The binder covers a largely helical surface of a Fis family transcriptional regulator from Paraburkholderia, where a stripe of leucines and alanines runs between charged and polar side chains. The binder is a helical miniprotein of 63 residues. However plausible, all structures and binding effects described here are computed, not measured.

Target sequence: MNGPKKLDAYRVGGAPLTKAMLLPPTPASARELSLRNHLAVAACRSGNGNRALLRELFAIACLSYFLREAGFAFGPDSLYAEVQGALERSVERCSTDEPWELDEPDGVALGRLVTIYDRQFSTAPMYVMDGAHKRLKRLSVGEWRFPWARRSPAPEQSVDPSAPAAPEQSDDPSGS

Starting binder: MDTEEIIIEALEPYLENIEPLSIEMLILLVRVYNSGKSISPRIRKLMGEVIKKYQKKYKLKNL

Predicted complex (target, then binder):
């Protein structure tokens, strides 16, 4: 419904923008997504999580990070490290412990993530969200690869014997 | 904005029958509702009302 009619060239992968893609999702869609995400955290906090919900939270974390890089930054950089820790601990517990619950700080971090994500998808135009989803698809080959996590030293640009540079830039994998 | 306030606002349209609730969402609601932990009595009451409404609508027993 939103905005103008489609462009004639819209059907091709990497299609040009339409006016509908310049707008965020509808309020109803945003509320439904928000509810889903907060319930996923609540389920994990209450001992009713599972691997599928953790994968959803992982996808949310990645999308949130990509939206941050696209200019929709509503929380501190440290959030993503906290979220990574929470998810890694949860995945380990999901495979070895049953039932399992999030530690209180991990539950807080995941709650904060989905709250920031609410603001991101409620304000970001659909084309920005589409871009984030495309980036997420490129990550789907590796399990639990966090796009902000530093990788082994294979960056093309810098030799890292004692780089004094702050970690704001190329020290992080594909951005901070 | 507090998680409780977010969930309450998101549930309200379903109580008013303004929005359709998917079966996947209903299953997740029931899962969280049955746990009882980590949610306030107010949220649990609203979830219960939504669950009852949509179980009847979809002619489902318990999930």
């Amino acid at each position: 419904m939103n905005g103008p009619k489609k462009l004639d060239a819209y059907r091709v992968g990497g299609a040009p923008l339409t006016k509908a893609m310049l707008l965020p999702p509808t309020p109803a869609s945003a509320r439904e997504l928000s509810l889903r995400n907060h319930l996923a955290v609540a389920a994990c906090r209450s001992g009713n999580g599972n691997r599928a919900l953790l994968r959803e939270l992982f996808a949310i974390a990645c999308l949130s990070y990509f939206l941050r890089e696209a200019g929709f930054a509503f929380g501190p950089d440290s959030l993503y490290a906290e979220v990574q820790g929470a998810l890694e601990r949860s995945v380990e517990r999901c495979s070895t412990d049953e039932p399992w619950e999030l530690d209180e700080p991990d539950g807080v971090a995941l709650g904060r993530l989905v709250t920031i994500y609410d603001r991101q998808f409620s304000t970001a135009p659909m084309y920005v969200m589409d871009g984030a989803h495309k980036r997420l698809k490129r990550l789907s080959v590796g399990e639990w690869r966090f796009p902000w996590a530093r990788r082994s030293p294979a960056p093309e640009q810098s030799v890292d014997p004692s780089a004094p540079a702050a970690p704001e830039q190329s020290d992080d994998p594909s951005g901070s | 904005m507090d998680t409780e306030e977010i969930i309450i606002e998101a549930l309200e349209p379903y109580l008013e029958n303004i929005e359709p609730l998917s079966i996947e969402m209903l299953i997740l609601l029931v899962r969280v509702y049955n746990s009882g932990k980590s949610i306030s009595p107010r949220i649990r009451k609203l979830m219960g009302e939504v669950i009852k409404k949509y179980q009847k609508k979809y002619k489902l027993k318990n999930l």

On the binder's first helix, I6 and I7 lie against target H38, while A10, L11 and Y14 gather around target L35. On the second, M25, L28, L29 and V32 follow the stripe from target L35 to A43. Between these helices, E19 forms a salt bridge with target R31. Each candidate derives from the template, the best design so far. Residues belong to the binder unless assigned to the target.

## Candidate 1: a shorter acid

With E24D, in the second helix, predicted binding is essentially unchanged. Glutamate and aspartate both only graze target R36, so side-chain length seems to matter little here. The starting design remains the template.

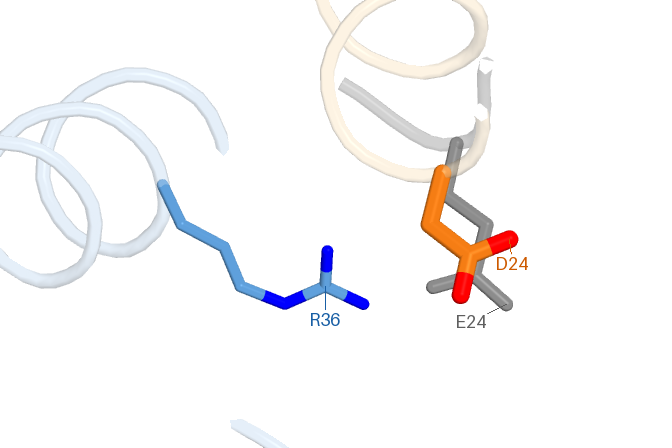
E24D beside target R36, with the old side chain in gray, the new in orange and target residues in blue. Only one of the repeated predictions is pictured each time, with dashes for its possible hydrogen bonds; the discussion ignores those that don't recur across predictions.

## Candidate 2: redistributed charges

Together, L11F, E19M, E24K and L29E are predicted to diminish binding greatly, and no reliable complex emerges. Methionine cannot keep the salt bridge of E19 to target R31, and L29E puts a carboxylate where leucine meets the nonpolar target L39. Either could be costly, but their effects are not separated.

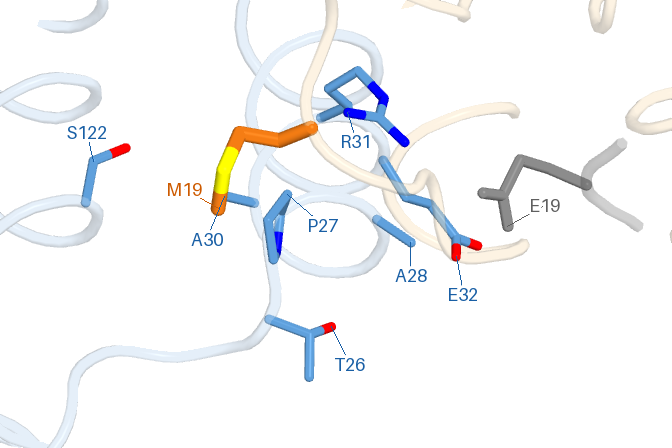
E19M overlaid on the template pose, near target residues including A28, R31 and E32.

## Candidate 3: glycine in the second helix

L28G is inferior to the template by the score. The leucine nestles among target R36, L39 and L53, whereas the glycine variant cannot be placed with confidence. Removing the side chain probably sacrifices hydrophobic burial, and glycine may also loosen the helix.

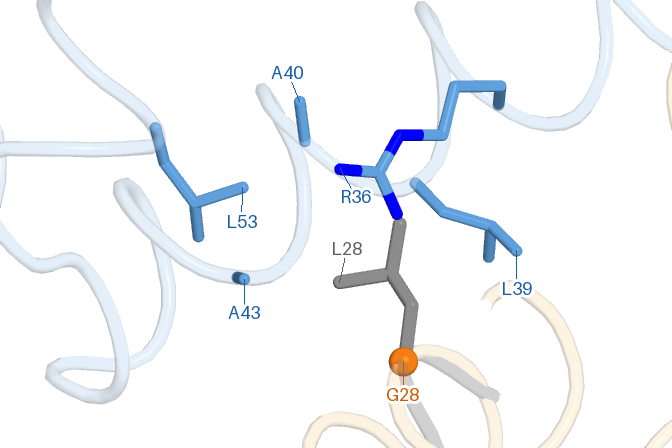
L28G overlaid on the template pose, with target R36, L39, A40, A43 and L53.

## Candidate 4: larger side chains

Predicted affinity decreases sharply with P13Q, S22R, L29F and S35Y, and the binding mode becomes uncertain. In the template, P13 and S22 are peripheral, but L29 contacts target L39 and S35 hydrogen-bonds to target S46. Aromatic rings at these last two positions may crowd the interface.

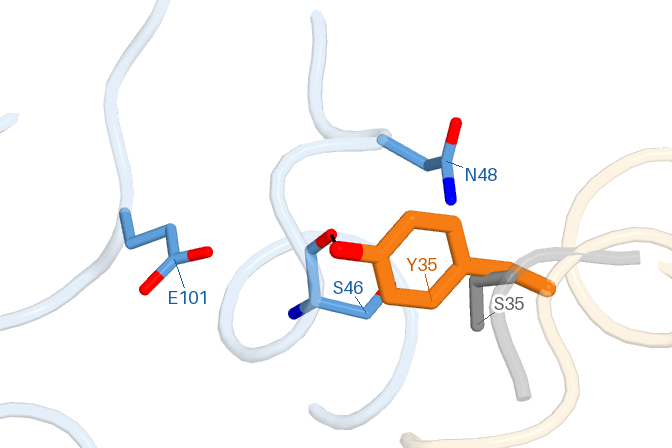
S35Y with target S46, N48 and E101.

## Candidate 5: changes on two helices

The combination of Y14F, E24F, L29K and S35A is expected to hurt binding severely, and it yields no dependable pose. Alanine lacks the hydroxyl that bonds to target S46, while lysine brings charge to the position facing target L39. Every replacement of L29 so far accompanies a large loss, although always alongside other mutations.

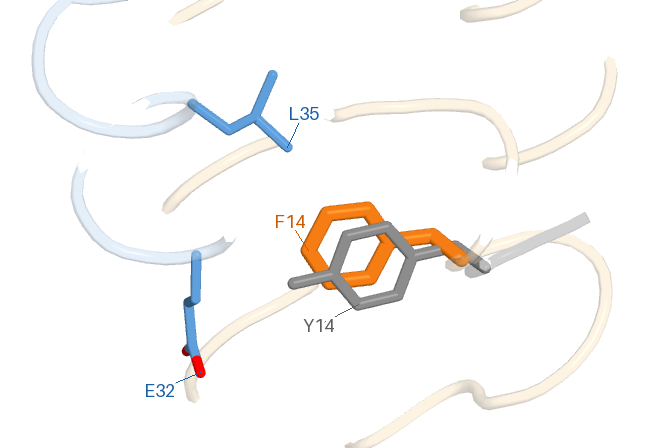
Y14F overlaid on the template pose, beside target E32 and L35.

## Candidate 6: two leucines and an arginine

Y14L, V32L and K37R leave predicted binding about the same, and none is kept. L14 reaches target L35 less well than tyrosine, and L32 retains target L39 and A43 while trading target A42 for N48. In the loop, R37 preserves the lysine's salt bridge to target E101 and adds a hydrogen bond to the backbone of target S46. L28, however, loses target R36 and L53, so gains and losses may cancel.

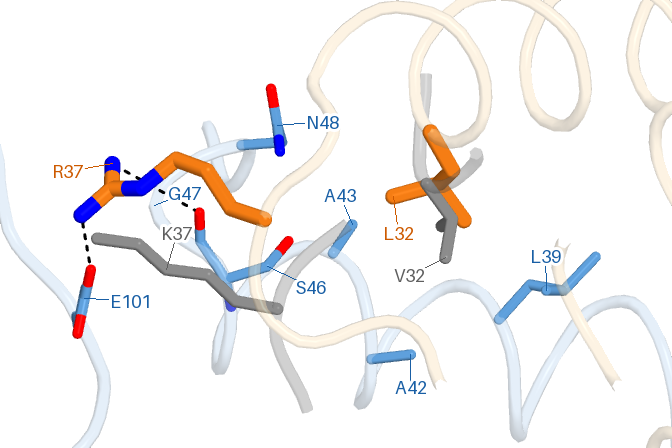
V32L and K37R with target residues including L39, A43, S46, N48 and E101.

## Candidate 7: arginine in the first helix

A10R is predicted to boost binding. Alanine touches only target L35, whereas arginine extends along target R31, S34 and L35 and hydrogen-bonds to that serine. Its aliphatic stem and polar tip appear well suited to the border of the nonpolar stripe. Although K37 loses its salt bridge to target E101, this candidate becomes the template.

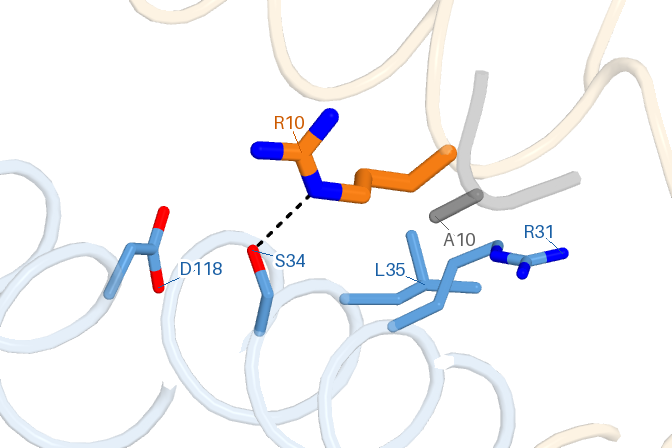
A10R with target R31, S34, L35 and D118.

## Candidate 8: similar chemistry, different shapes

Predicted binding is reduced by M1F, L11I and R31K. Position 1 stays clear of the target, but the β-branched I11 only brushes target L35, where leucine fits closely. K31 lacks the arginine's hydrogen bond to the backbone of target N48, and the binder shifts. Both weakened contacts may contribute.

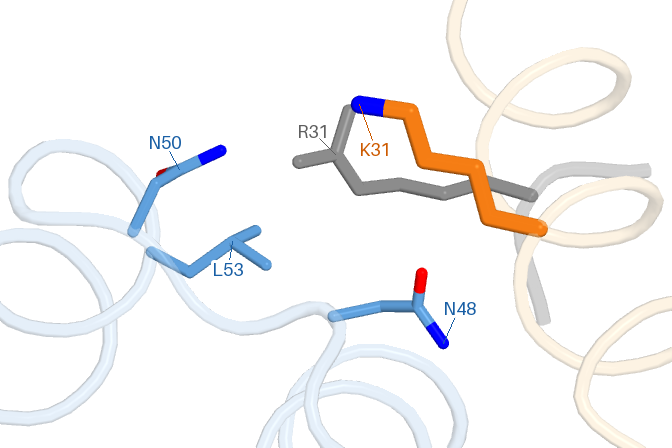
Binder R31K with target N48, N50 and L53.

## Candidate 9: helix and loop positions

L11V, M25F and S38N make a candidate far inferior by the score, with no well-defined placement. In the template, L11 and M25 both meet target L35, and S38 hydrogen-bonds to the backbone of target R45. A shorter valine and a rigid phenyl ring may fit poorly around that target leucine, though the loop mutation could also matter.

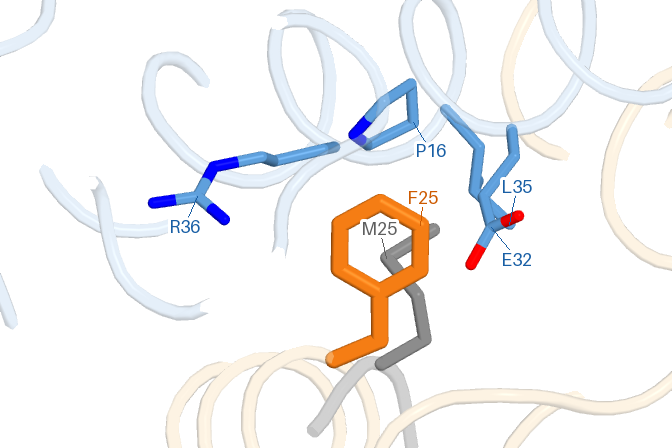
M25F with target P16, E32, L35 and R36.

## Candidate 10: four surface positions

With I23E, R31V, K37A and Q55K, predicted affinity decreases. Positions 23 and 55 make no lasting target contact, and A37 only skims target S46 and N48. Valine at 31 gives up the hydrogen bond to the backbone of target N48, while E24 gains a salt bridge to target R36. These contacts do not single out a cause.

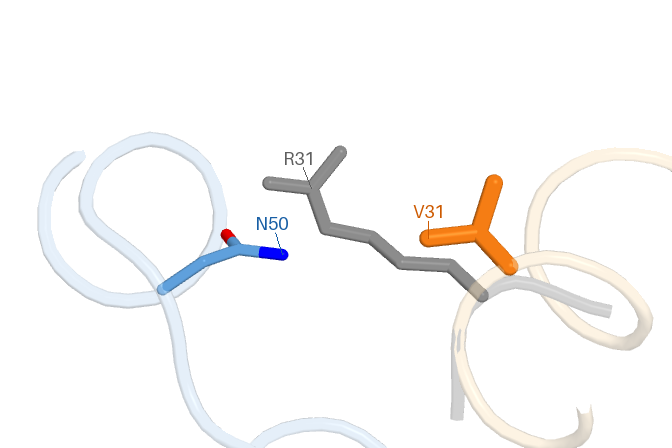
Binder R31V near target N50, with the template overlaid on the new pose.

## Candidate 11: revisiting positions 10, 14 and 35

R10A, Y14V and S35Y are jointly expected to hurt binding. Alanine retains only target L35, which V14 no longer reaches, and Y35 rests on target S46 without the serine's hydrogen bond. Contacts also lapse elsewhere, including that of V32 with target L39, which suggests loosening along both helices.

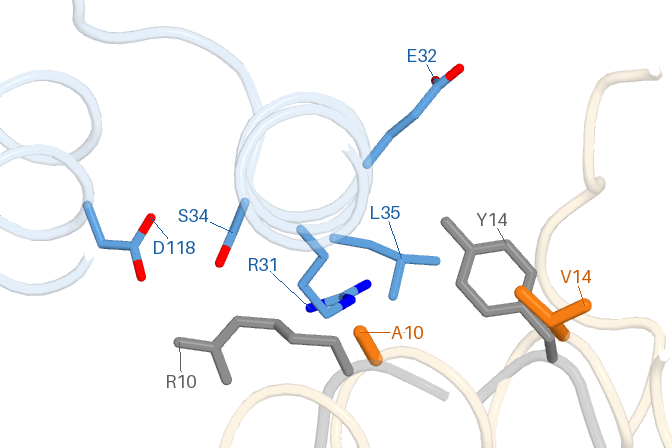
R10A and Y14V with target R31, E32, S34, L35 and D118.

## Candidate 12: isoleucine in the first loop

E19I alone is predicted to diminish binding greatly. Glutamate lies against target A28 and pairs with target R31; isoleucine cannot supply that charge, and the variant has no convincing docked position. The salt bridge thus appears to be an anchor, consistent with the result for the candidate containing E19M.

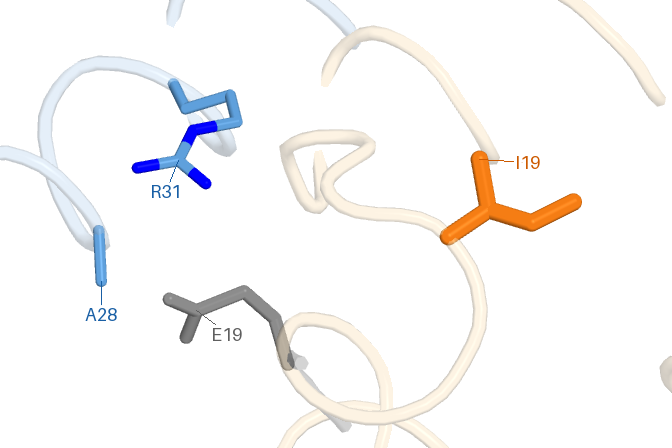
E19I overlaid on the template pose, with target A28 and R31.

## Candidate 13: phenylalanine at position 27

Predicted binding is improved by I27F, which joins A10R in the template. Neither side chain at this second-helix position holds a contact with the target, although binder R31 now also leans on target A43. The ring might adjust how the helix sits, but direct contacts do not explain the gain.

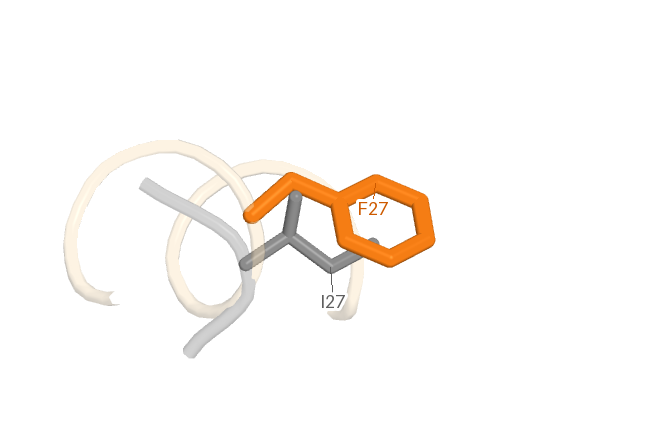
I27F, with no target residue near enough to draw.

## Candidate 14: in and around the second helix

With L21I, M25T, R31V and I39Y, predicted affinity increases, and all four enter the template. Threonine keeps the methionine's contacts with target L35 and R36 and adds a hydrogen bond to target E32. S22 now bonds to the same glutamate, and R10 gains a salt bridge to target D118. I21 and Y39 make only glancing contacts, while V31 touches target N48 without the arginine's hydrogen bonds. The new polar network plausibly outweighs that loss, but no single mutation can be credited.

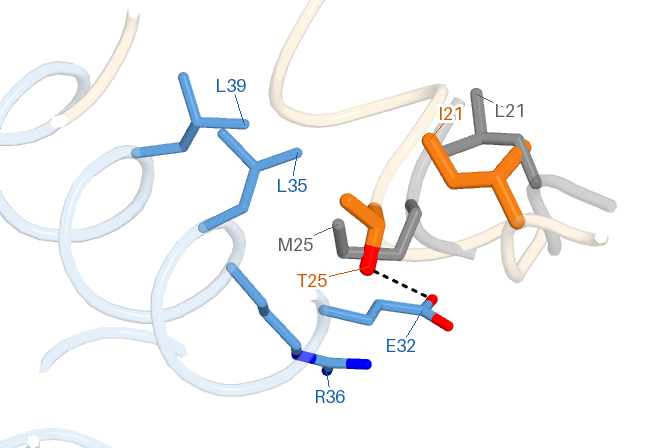
M25T and L21I with target E32, L35, R36 and L39.

## Candidate 15: tryptophan at position 28

L28W is far inferior to the template by the score. Leucine fits among target R36, L39, A40 and L53, of which tryptophan retains only the last. Taken with L28G, this suggests a recess that needs filling but has too little room for an indole ring.

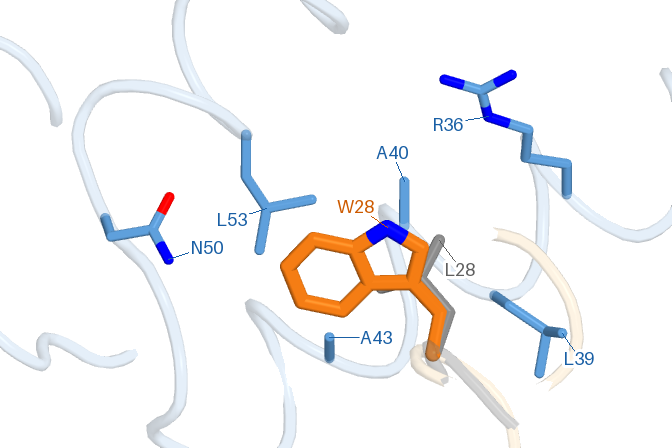
L28W with target R36, L39, A40, A43, N50 and L53.

## Candidate 16: the second loop and third helix

G36S, P41E and Q55K are together expected to help binding, and they are carried forward. None of these positions engages the target steadily, before or after, but S35 gains a hydrogen bond to target N48. An indirect effect on the binder's conformation is possible. Q55K also occurs in the inferior candidate 10, and its own contribution is unresolved.

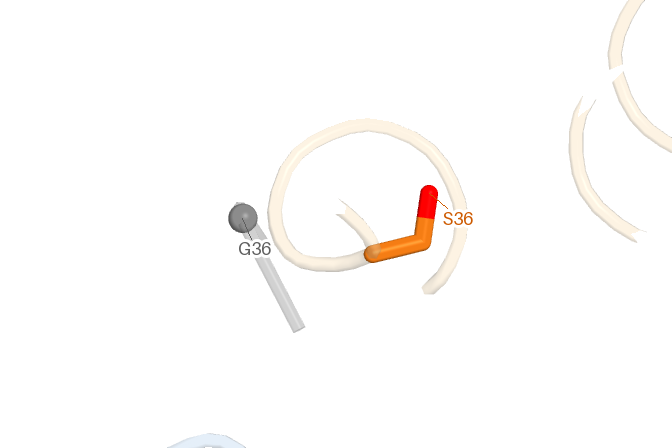
G36S, with no target residue within drawing range.

## The resulting design and the target's preferences

Candidate 16 is the best design overall and is far superior to the start by the score. It carries A10R, L21I, M25T, I27F, R31V, G36S, I39Y, P41E and Q55K.

Final binder: MDTEEIIIERLEPYLENIEPISIETLFLLVVVYNSSKSYSERIRKLMGEVIKKYKKKYKLKNL

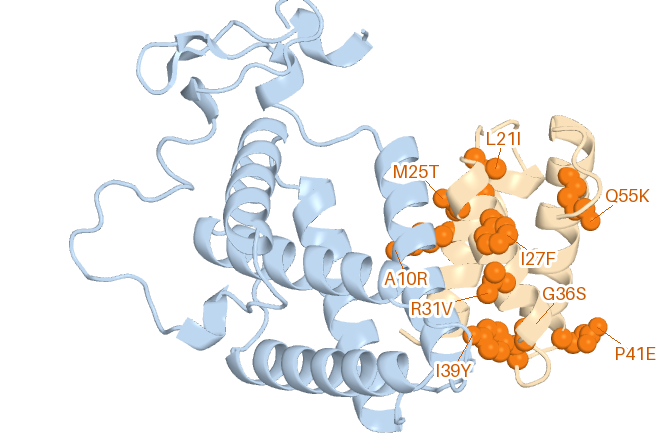
The final complex, with the target in pale blue, the binder in pale orange and side chains that differ from the start as orange spheres.

The predictions favor a closely fitted nonpolar center: L11 and Y14 on target L35, I6 and I7 on target H38, and L28, L29 and V32 around target L39. The case for leucine at 28 is the clearest, whereas support for leucine at 11 and 29 comes only from combined mutations.

At the rim, they favor matched polar partners, above all glutamate at 19 for target R31 and arginine at 10 for target S34 and D118. Small hydroxyl side chains also appear suitable, at 22 and 25 for target E32 and at 35 for target S46 or N48. Phenylalanine at 27 is favored without a direct contact. The predictions argue against removing the charge at 19 or placing glycine or tryptophan at 28 and, less certainly, against charged or aromatic residues at 29 and tyrosine at 35.